Designing a minibinder for a plant phosphotransfer protein

The target is a histidine-containing phosphotransfer protein from Pentapetalae, or possibly one domain of it.

Target sequence: MDALVAQLQMQFRDYTISLYQQGFLDDQFTELKKLQDDGSPDFVAEVLSLFFEDCVKLIGNMARALDQTGTVDFSQVGASVHQLKGSSSSVGAKRVKGLCVTFKEYCEAKNYEGCVRCLQQVDIEYKALKTKLQDMFNLEKQIIQAGGRVPQVDIN

Starting binder: MKKKKKKKFKELIEEFIEFLKSGKSKDLKKAIRLFYRLIHIFGKEELEYFLKKLKELKPDDVKENFDDLRKKILKYYIKMVENYLED

The two are predicted to dock like this:
Amino acid sequence: MDALVAQLQMQFRDYTISLYQQGFLDDQFTELKKLQDDGSPDFVAEVLSLFFEDCVKLIGNMARALDQTGTVDFSQVGASVHQLKGSSSSVGAKRVKGLCVTFKEYCEAKNYEGCVRCLQQVDIEYKALKTKLQDMFNLEKQIIQAGGRVPQVDIN
Amino acid sequence: MKKKKKKKFKELIEEFIEFLKSGKSKDLKKAIRLFYRLIHIFGKEELEYFLKKLKELKPDDVKENFDDLRKKILKYYIKMVENYLED
Repeated sequence: MDALVAQLQMQFRDYTISLYQQGFLDDQFTELKKLQDDGSPDFVAEVLSLFFEDCVKLIGNMARALDQTGTVDFSQVGASVHQLKGSSSSVGAKRVKGLCVTFKEYCEAKNYEGCVRCLQQVDIEYKALKTKLQDMFNLEKQIIQAGGRVPQVDIN
Repeated sequence: MKKKKKKKFKELIEEFIEFLKSGKSKDLKKAIRLFYRLIHIFGKEELEYFLKKLKELKPDDVKENFDDLRKKILKYYIKMVENYLED
């Protein structure tokens, strides 16, 4: 048990560090994790669940706005990008936030092709992040099931 | 903003604050979900008012249900609203 816990904790640290190094997460995610304790054991999972629901809704809204017959309403797309930028920033979704910055520039320029490319990249990146976070949570579950505690990870 | 819509958004803000002040885990989940609804319907003026109301909360004024965790969560939500207001 203790040897298994130590091994799982090392895997969790290495995996978590890799997510920051690859730019999936930034320091805002660290701040979000600090809000979770025994009194709020599901806080991070609840916030992330709502973030991913938000991604689905906003991506759908933007896809429909870009697929309109006639003139594309870039103001409506821009409003959705702004919401996604705020949401991604709040959970530390660094790659998604970065795409939103570029996406906003394309909306302001009324660059249809740029907006479509950014939307496709946002869809790819949020799904990738979701998978990565599911794997992180699975490691946390394994540590707990083995009788261990989920360690704090020093990202420095 | 229409007077009817403006009155309703203030009531929703108060509802969020009451859920946040609660010591019950299920009320924290309600606060999280309500916050997401608010941020989706609020424009810049509503968000600026929301931020003002959050910053006016004094943890010592809401004693029993505003422990260290709730203070951290309040700071997090203040930062979230600031993120949505950022251009």

Every structure and binding effect described here was predicted by computation, not measured.

Trial 1. Modeling suggested that, upon the substitution Y84N, the binder lost much of its affinity. Binder Y84, on helix 4, had rested against target Q83, G86 and S87 and made a backbone hydrogen bond to target H82. The variant could not be placed reliably on the target. Asparagine probably covered too little of a surface whose small residues leave room for a ring.

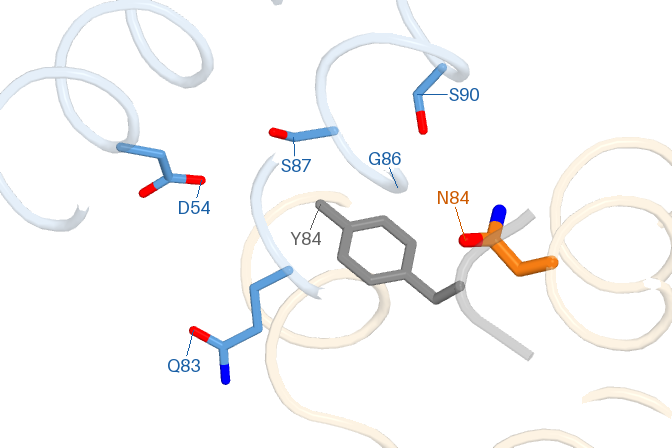
Y84N near target Q83, G86 and S87, with the old side chain in gray, the new one in orange and target residues in blue. Only one of the repeated predictions is pictured each time, with dashes for its possible hydrogen bonds; only those that persist from model to model count as bonds in the text.

Trial 2. Owing to H40Q/L69V/Y76H/M80S, the modeled complex weakened sharply. Binder H40 had hydrogen-bonded to target D54, while the other three, all on helix 4, had together covered target L32, L35, D37, F43 and S90. No dependable binding mode emerged. Shrinking three packing side chains at once may have removed too much nonpolar surface.

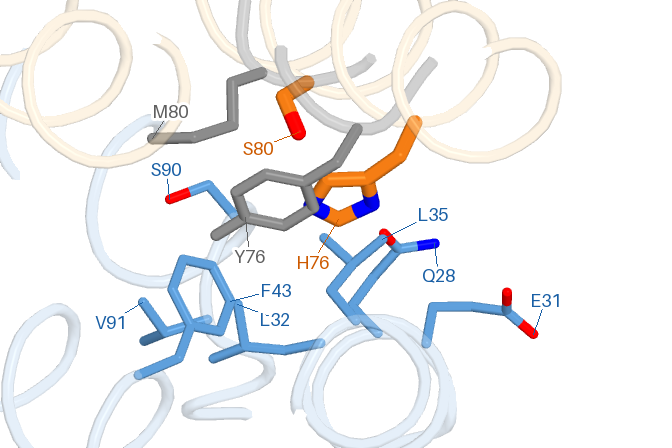
Y76H and M80S near target L32, L35, F43 and S90.

Trial 3. The verdict on L28V/K29E/R33L/N83T was a much worse predicted binder, with an uncertain position on the target. On binder helix 2, K29 and R33 had formed salt bridges with target D42 and E46. Both positive charges disappeared, and one became negative, plausibly a poor match for this acidic patch. Binder L28's packing on target F43 and binder N83's hydrogen bonds to target S89 and S90 may also have suffered.

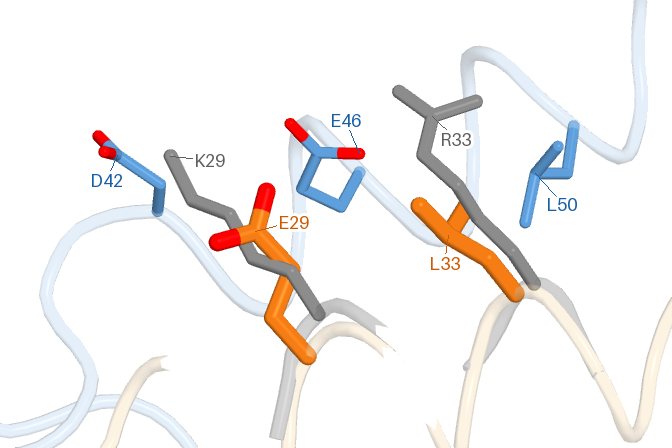
K29E and R33L, overlaid on the earlier design's pose, near target D42, E46 and L50.

Trial 4. The Y76F variant was predicted to bind far more strongly than the starting binder, and it became the working design. Removing the hydroxyl cost a hydrogen bond to the backbone of target S90. The ring also lost contact with target F43 but stayed on L32 and L35, and binder I32 gained contact with target V47. Burying a polar group in these greasy surroundings may have cost more than its hydrogen bond repaid.

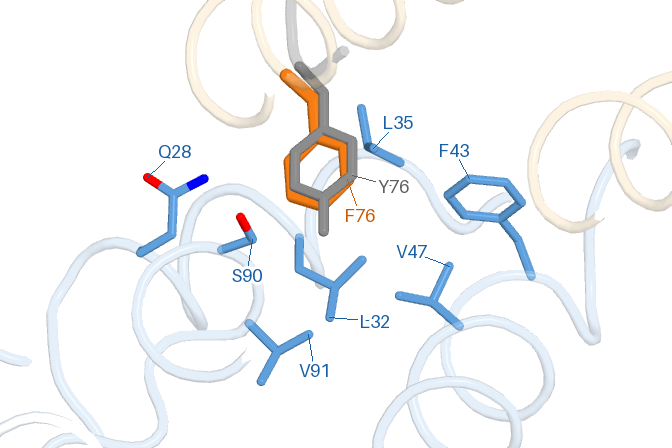
Y76F among target L32, L35, F43, V47 and S90.

Trial 5. Modeling suggested that L28Y/R37Y/I39V/D68K lowered affinity, so the working design stayed. Binder Y28 kept the leucine's contact with target F43 and added S40, while binder K29 came to rest against target D42. Binder position 39 only grazed target Q83, and positions 37 and 68 made no lasting contact, before or after. These contacts do not explain the loss.

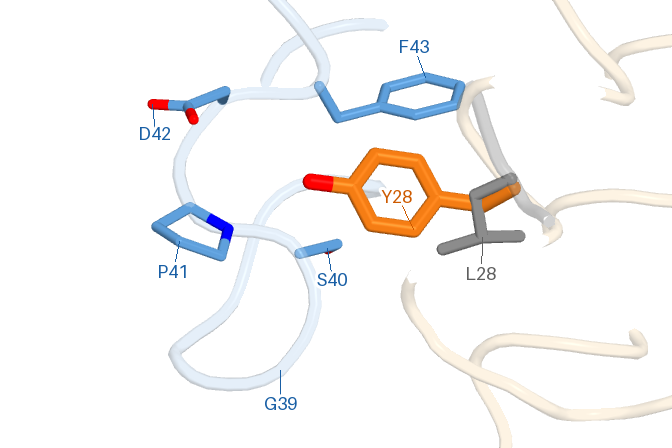
L28Y near target S40, D42 and F43.

Trial 6. With I32L/H40G/F76W/Y84H, the predicted complex became much weaker, and no reliable arrangement was found. Binder I32 had sat against target V47 and L50, F76 against target L32 and L35, and Y84 over target G86 and S87. Glycine at binder position 40 removed the side chain bonded to target D54, and glycine also tends to destabilize helices. Any of the four could have contributed.

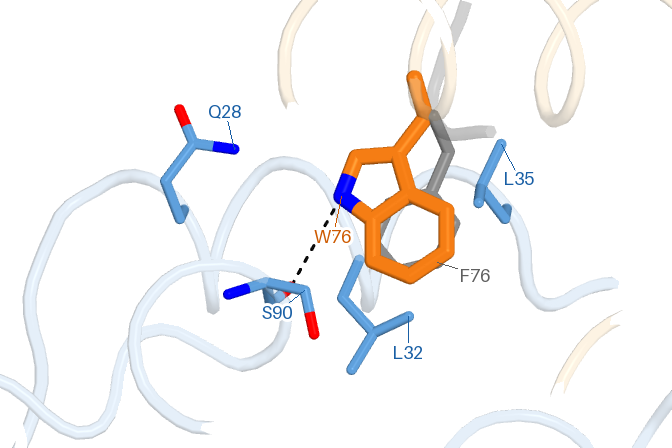
F76W near target Q28, L32, L35 and S90.

Trial 7. F19K/S25P/L28Y/Y49K came out as a far poorer binder in the prediction. Binder Y28 only brushed target G39 and S40, giving up the leucine's packing on target F43. Binder position 25 stayed at the fringe, by target G39. Binder F19 and Y49 had no steady contact with the target, but replacing two aromatics with lysines may have loosened the binder's own fold.

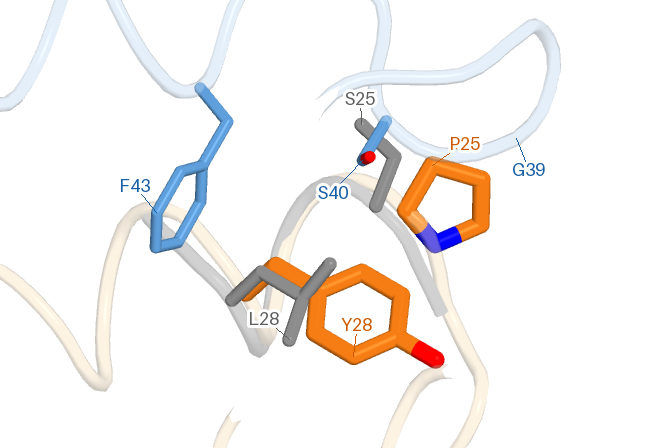
L28Y and S25P near target G39, S40 and F43.

Trial 8. The Y84H variant seemed, in the model, to bind far less strongly than the working design. Histidine kept the backbone hydrogen bond to target H82, the contact with G86 and a hydrogen bond to S87, but no longer packed against Q83 or S87. Binder Y36 gained target F51, while binder I32 lost target V47 and L50. In this background, the smaller ring apparently unsettled hydrophobic packing on the other binding helix.

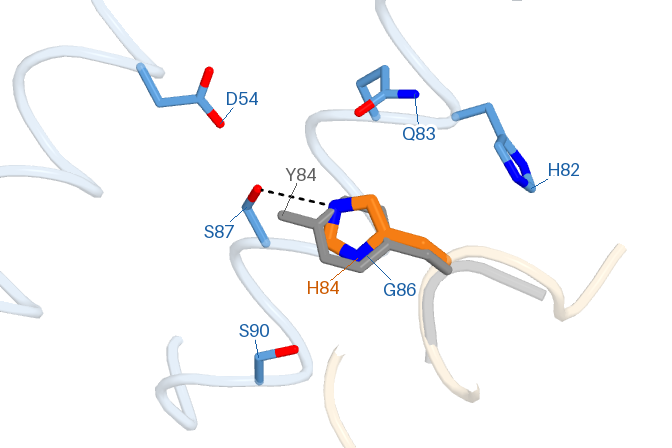
Y84H near target H82, Q83, G86 and S87.

Trial 9. Modeling suggested that, upon F19K/H40G/D67S/F76W, affinity fell steeply, leaving no trustworthy pose. Binder F19 and D67 had made no steady target contact. H40G again removed the partner of target D54, and F76W again put a bulkier ring where phenylalanine had met target L32 and L35. The pair had also appeared in trial 6, but neither result separated their effects.

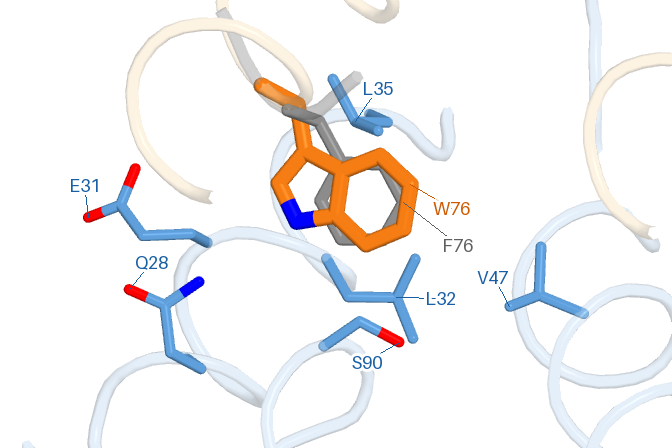
F76W near target L32, L35, V47 and S90.

Trial 10. Owing to I32V/R33K/M80Q/E86Q, the computed complex weakened greatly and had no well-defined geometry. Binder I32 and R33 had shared target L50, with I32 also touching target V47 and R33 pairing with target E46. Valine is shorter, and lysine keeps the charge but offers fewer hydrogen bonds. Glutamine made binder position 80, against target S90, more polar, while binder E86 had been marginal. Several modest losses may have added up.

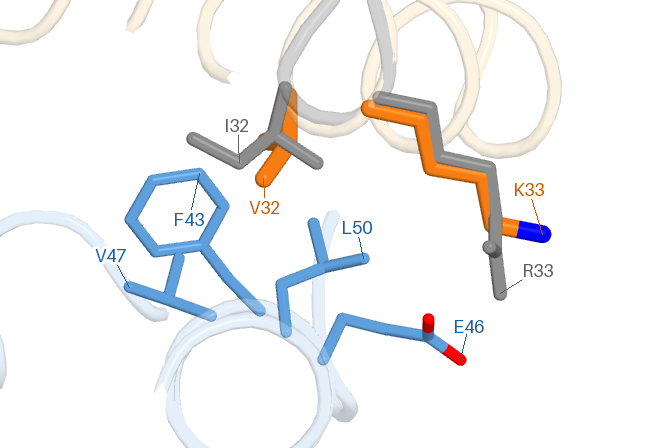
I32V and R33K near target E46, V47 and L50.

Trial 11. S25T/L28Y/Y36L/F76Y was judged a much worse binder by the prediction, which could not settle where it sat. Binder S25 had been peripheral, but L28 had leaned on target F43 and Y36 on target L50. F76Y restored the hydroxyl beside target L32 and L35. Given trial 4, that reversal probably accounted for some of the loss.

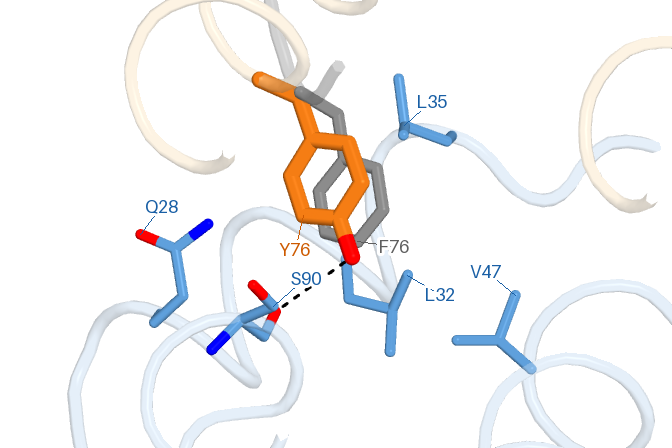
F76Y near target L32, L35, V47 and S90.

Trial 12. The Y36F/N83Q/Y84L/E86Q variant was expected to bind far less strongly than the working design. The binder shifted, with F36 leaving target L50 for V47, F51, S90 and V91, and binder I32 losing target V47 and L50. Binder Q83 gave up the asparagine's hold on target S89 and S90, L84 touched only target H82 and G86, and Q86 made no lasting contact. The new packing apparently did not compensate for the lost anchors.

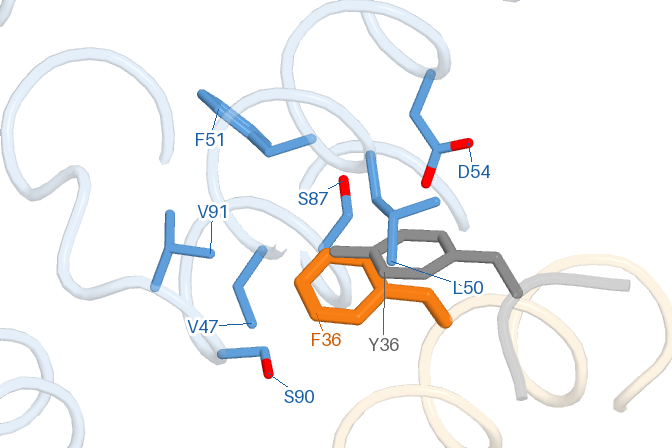
Y36F near target V47, L50, F51, S90 and V91.

Trial 13. Modeling suggested that, upon K4V/L69N/Y84H/D87P, the binder gained affinity, and this became the working design. Binder N69 traded packing on target L35 for a hydrogen bond to target S40, a polar contact suited to that loop. Binder H84 packed on target G86 and S87, P87 kept the backbone bond to target K85, and V4 made no steady contact. Binder I32, H40 and I73 gained contacts with target E46, Q83 and F43, respectively. Since Y84H alone had fared badly, its effect probably depended on the accompanying substitutions, or was outweighed by them.

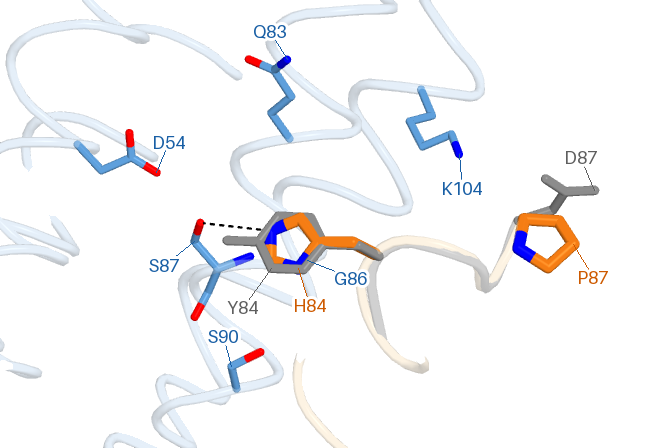
Y84H and D87P near target Q83, G86, S87 and K104.

Trial 14. With S25P/K44R/M80F/N83F, the predicted complex strengthened, and all four were carried forward. Binder F80 covered target S87 as well as S90. Binder F83 gave up a hydrogen bond to target S90 but spread across Q28, G86, S89 and S90. Flat rings plausibly suit this glycine- and serine-rich surface, although neither was tested alone. Binder P25 and R44 made little or no contact. Hydrogen bonds also shifted, with binder N69 and P87 gaining links to target L35 and K104, and binder H40 losing its link to target Q83.

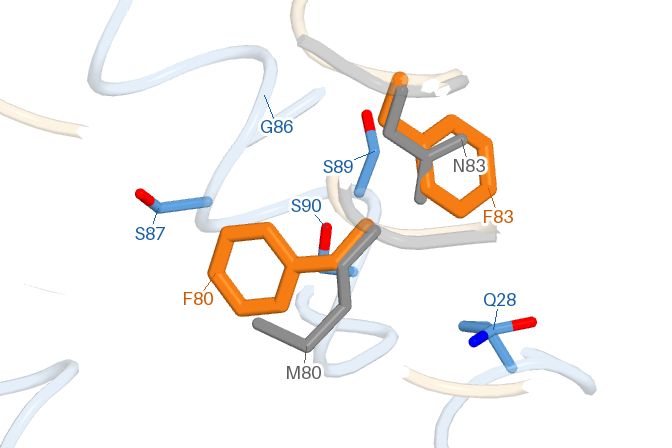
N83F and M80F near target Q28, G86, S87, S89 and S90.

Trial 15. The prediction marked I32Y/I39H/F76V/K79R as a far worse binder, and it was set aside. Binder F76 had by then touched target L32, L35, V47 and S90, whereas valine reached only L35. Binder Y32 swapped target E46 and L50 for L32 and F43, and H39 lost the backbone hydrogen bond to target Q83. Binder N69 and Y77 also lost contacts. A new hydrogen bond from binder R79 to target Q28 apparently could not offset the disrupted hydrophobic core.

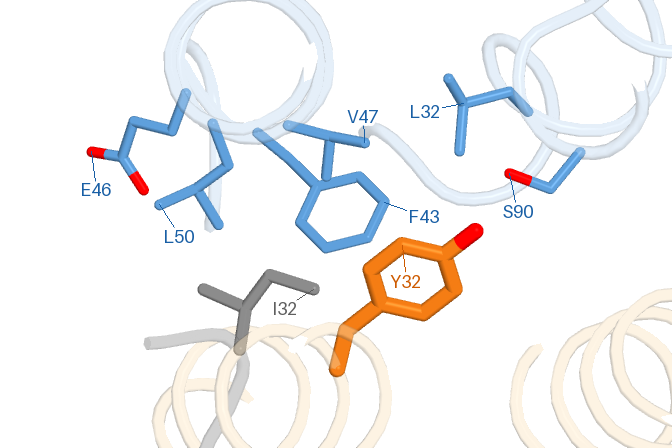
I32Y among target L32, F43, E46, V47 and L50.

Trial 16. The F76W/Y77K/F83R/P87I variant appeared, by computation, to bind much less strongly than the working design. Binder W76 kept the phenylalanine's contacts and added a hydrogen bond to the backbone of target S90. However, binder K77 lost target F43, I87 lost the backbone bonds to target K85 and K104, and R83 left target G86 while hydrogen-bonding to Q28. Those losses may have outweighed the new polar contacts, including a salt bridge between binder E86 and target K104.

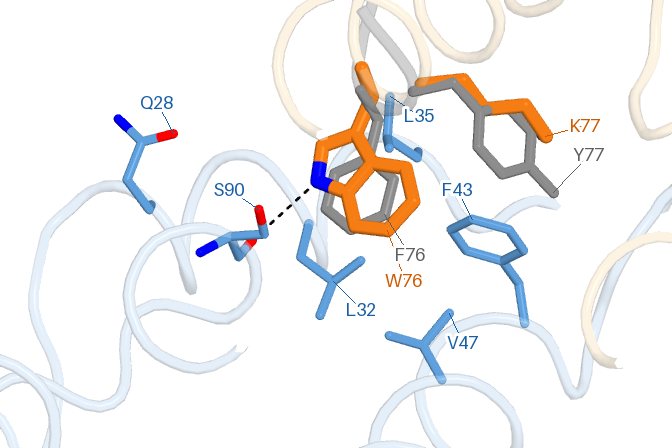
F76W and Y77K near target L32, L35, F43, V47 and S90.

The best design overall came from trial 14 and combined the substitutions of trials 4, 13 and 14. It had a confidently modeled interface and was predicted to bind far better than the starting binder.

Final binder: MKKVKKKKFKELIEEFIEFLKSGKPKDLKKAIRLFYRLIHIFGREELEYFLKKLKELKPDDVKENFDDNRKKILKFYIKFVEFHLEP

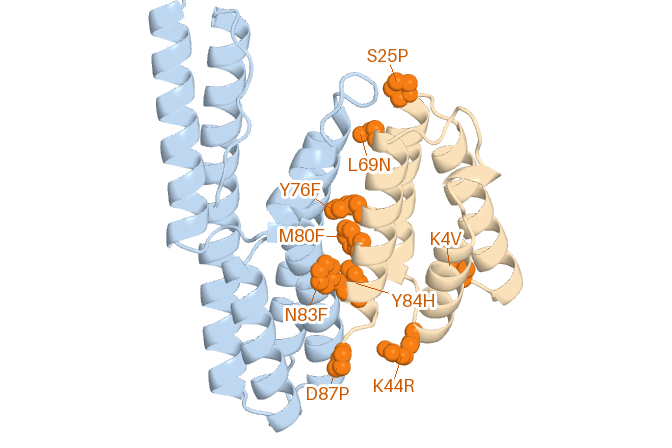
The final complex, with the target in pale blue, the binder in pale orange and side chains that differ from the start as orange spheres.

The predictions favor nonpolar cover for target L32, L35, F43, V47, L50 and F51, supplied by binder I32, Y36, I73, F76 and Y77. The clearest preference is for phenylalanine at binder position 76, which beat tyrosine in a direct comparison. Over target G86, S87, S89 and S90, they favor rings at binder positions 80, 83 and 84, with histidine at 84 succeeding only alongside other substitutions.

Around the edges, the favored design pairs binder R33 with target E46 and binder E86 with target K85. It also places binder H40 against target D54 and L58, a small polar N69 by target S40, and P87 where backbone bonds reach target K85 and K104.

The predictions argue against a hydroxyl at binder position 76 and asparagine at 84. On weaker evidence from combined substitutions, they also disfavor other replacements for binder F76 or I32, tyrosine at 28, glycine at 40, loss of the positive charges facing target D42 and E46, and trading hydrophobic packing for an extra hydrogen bond.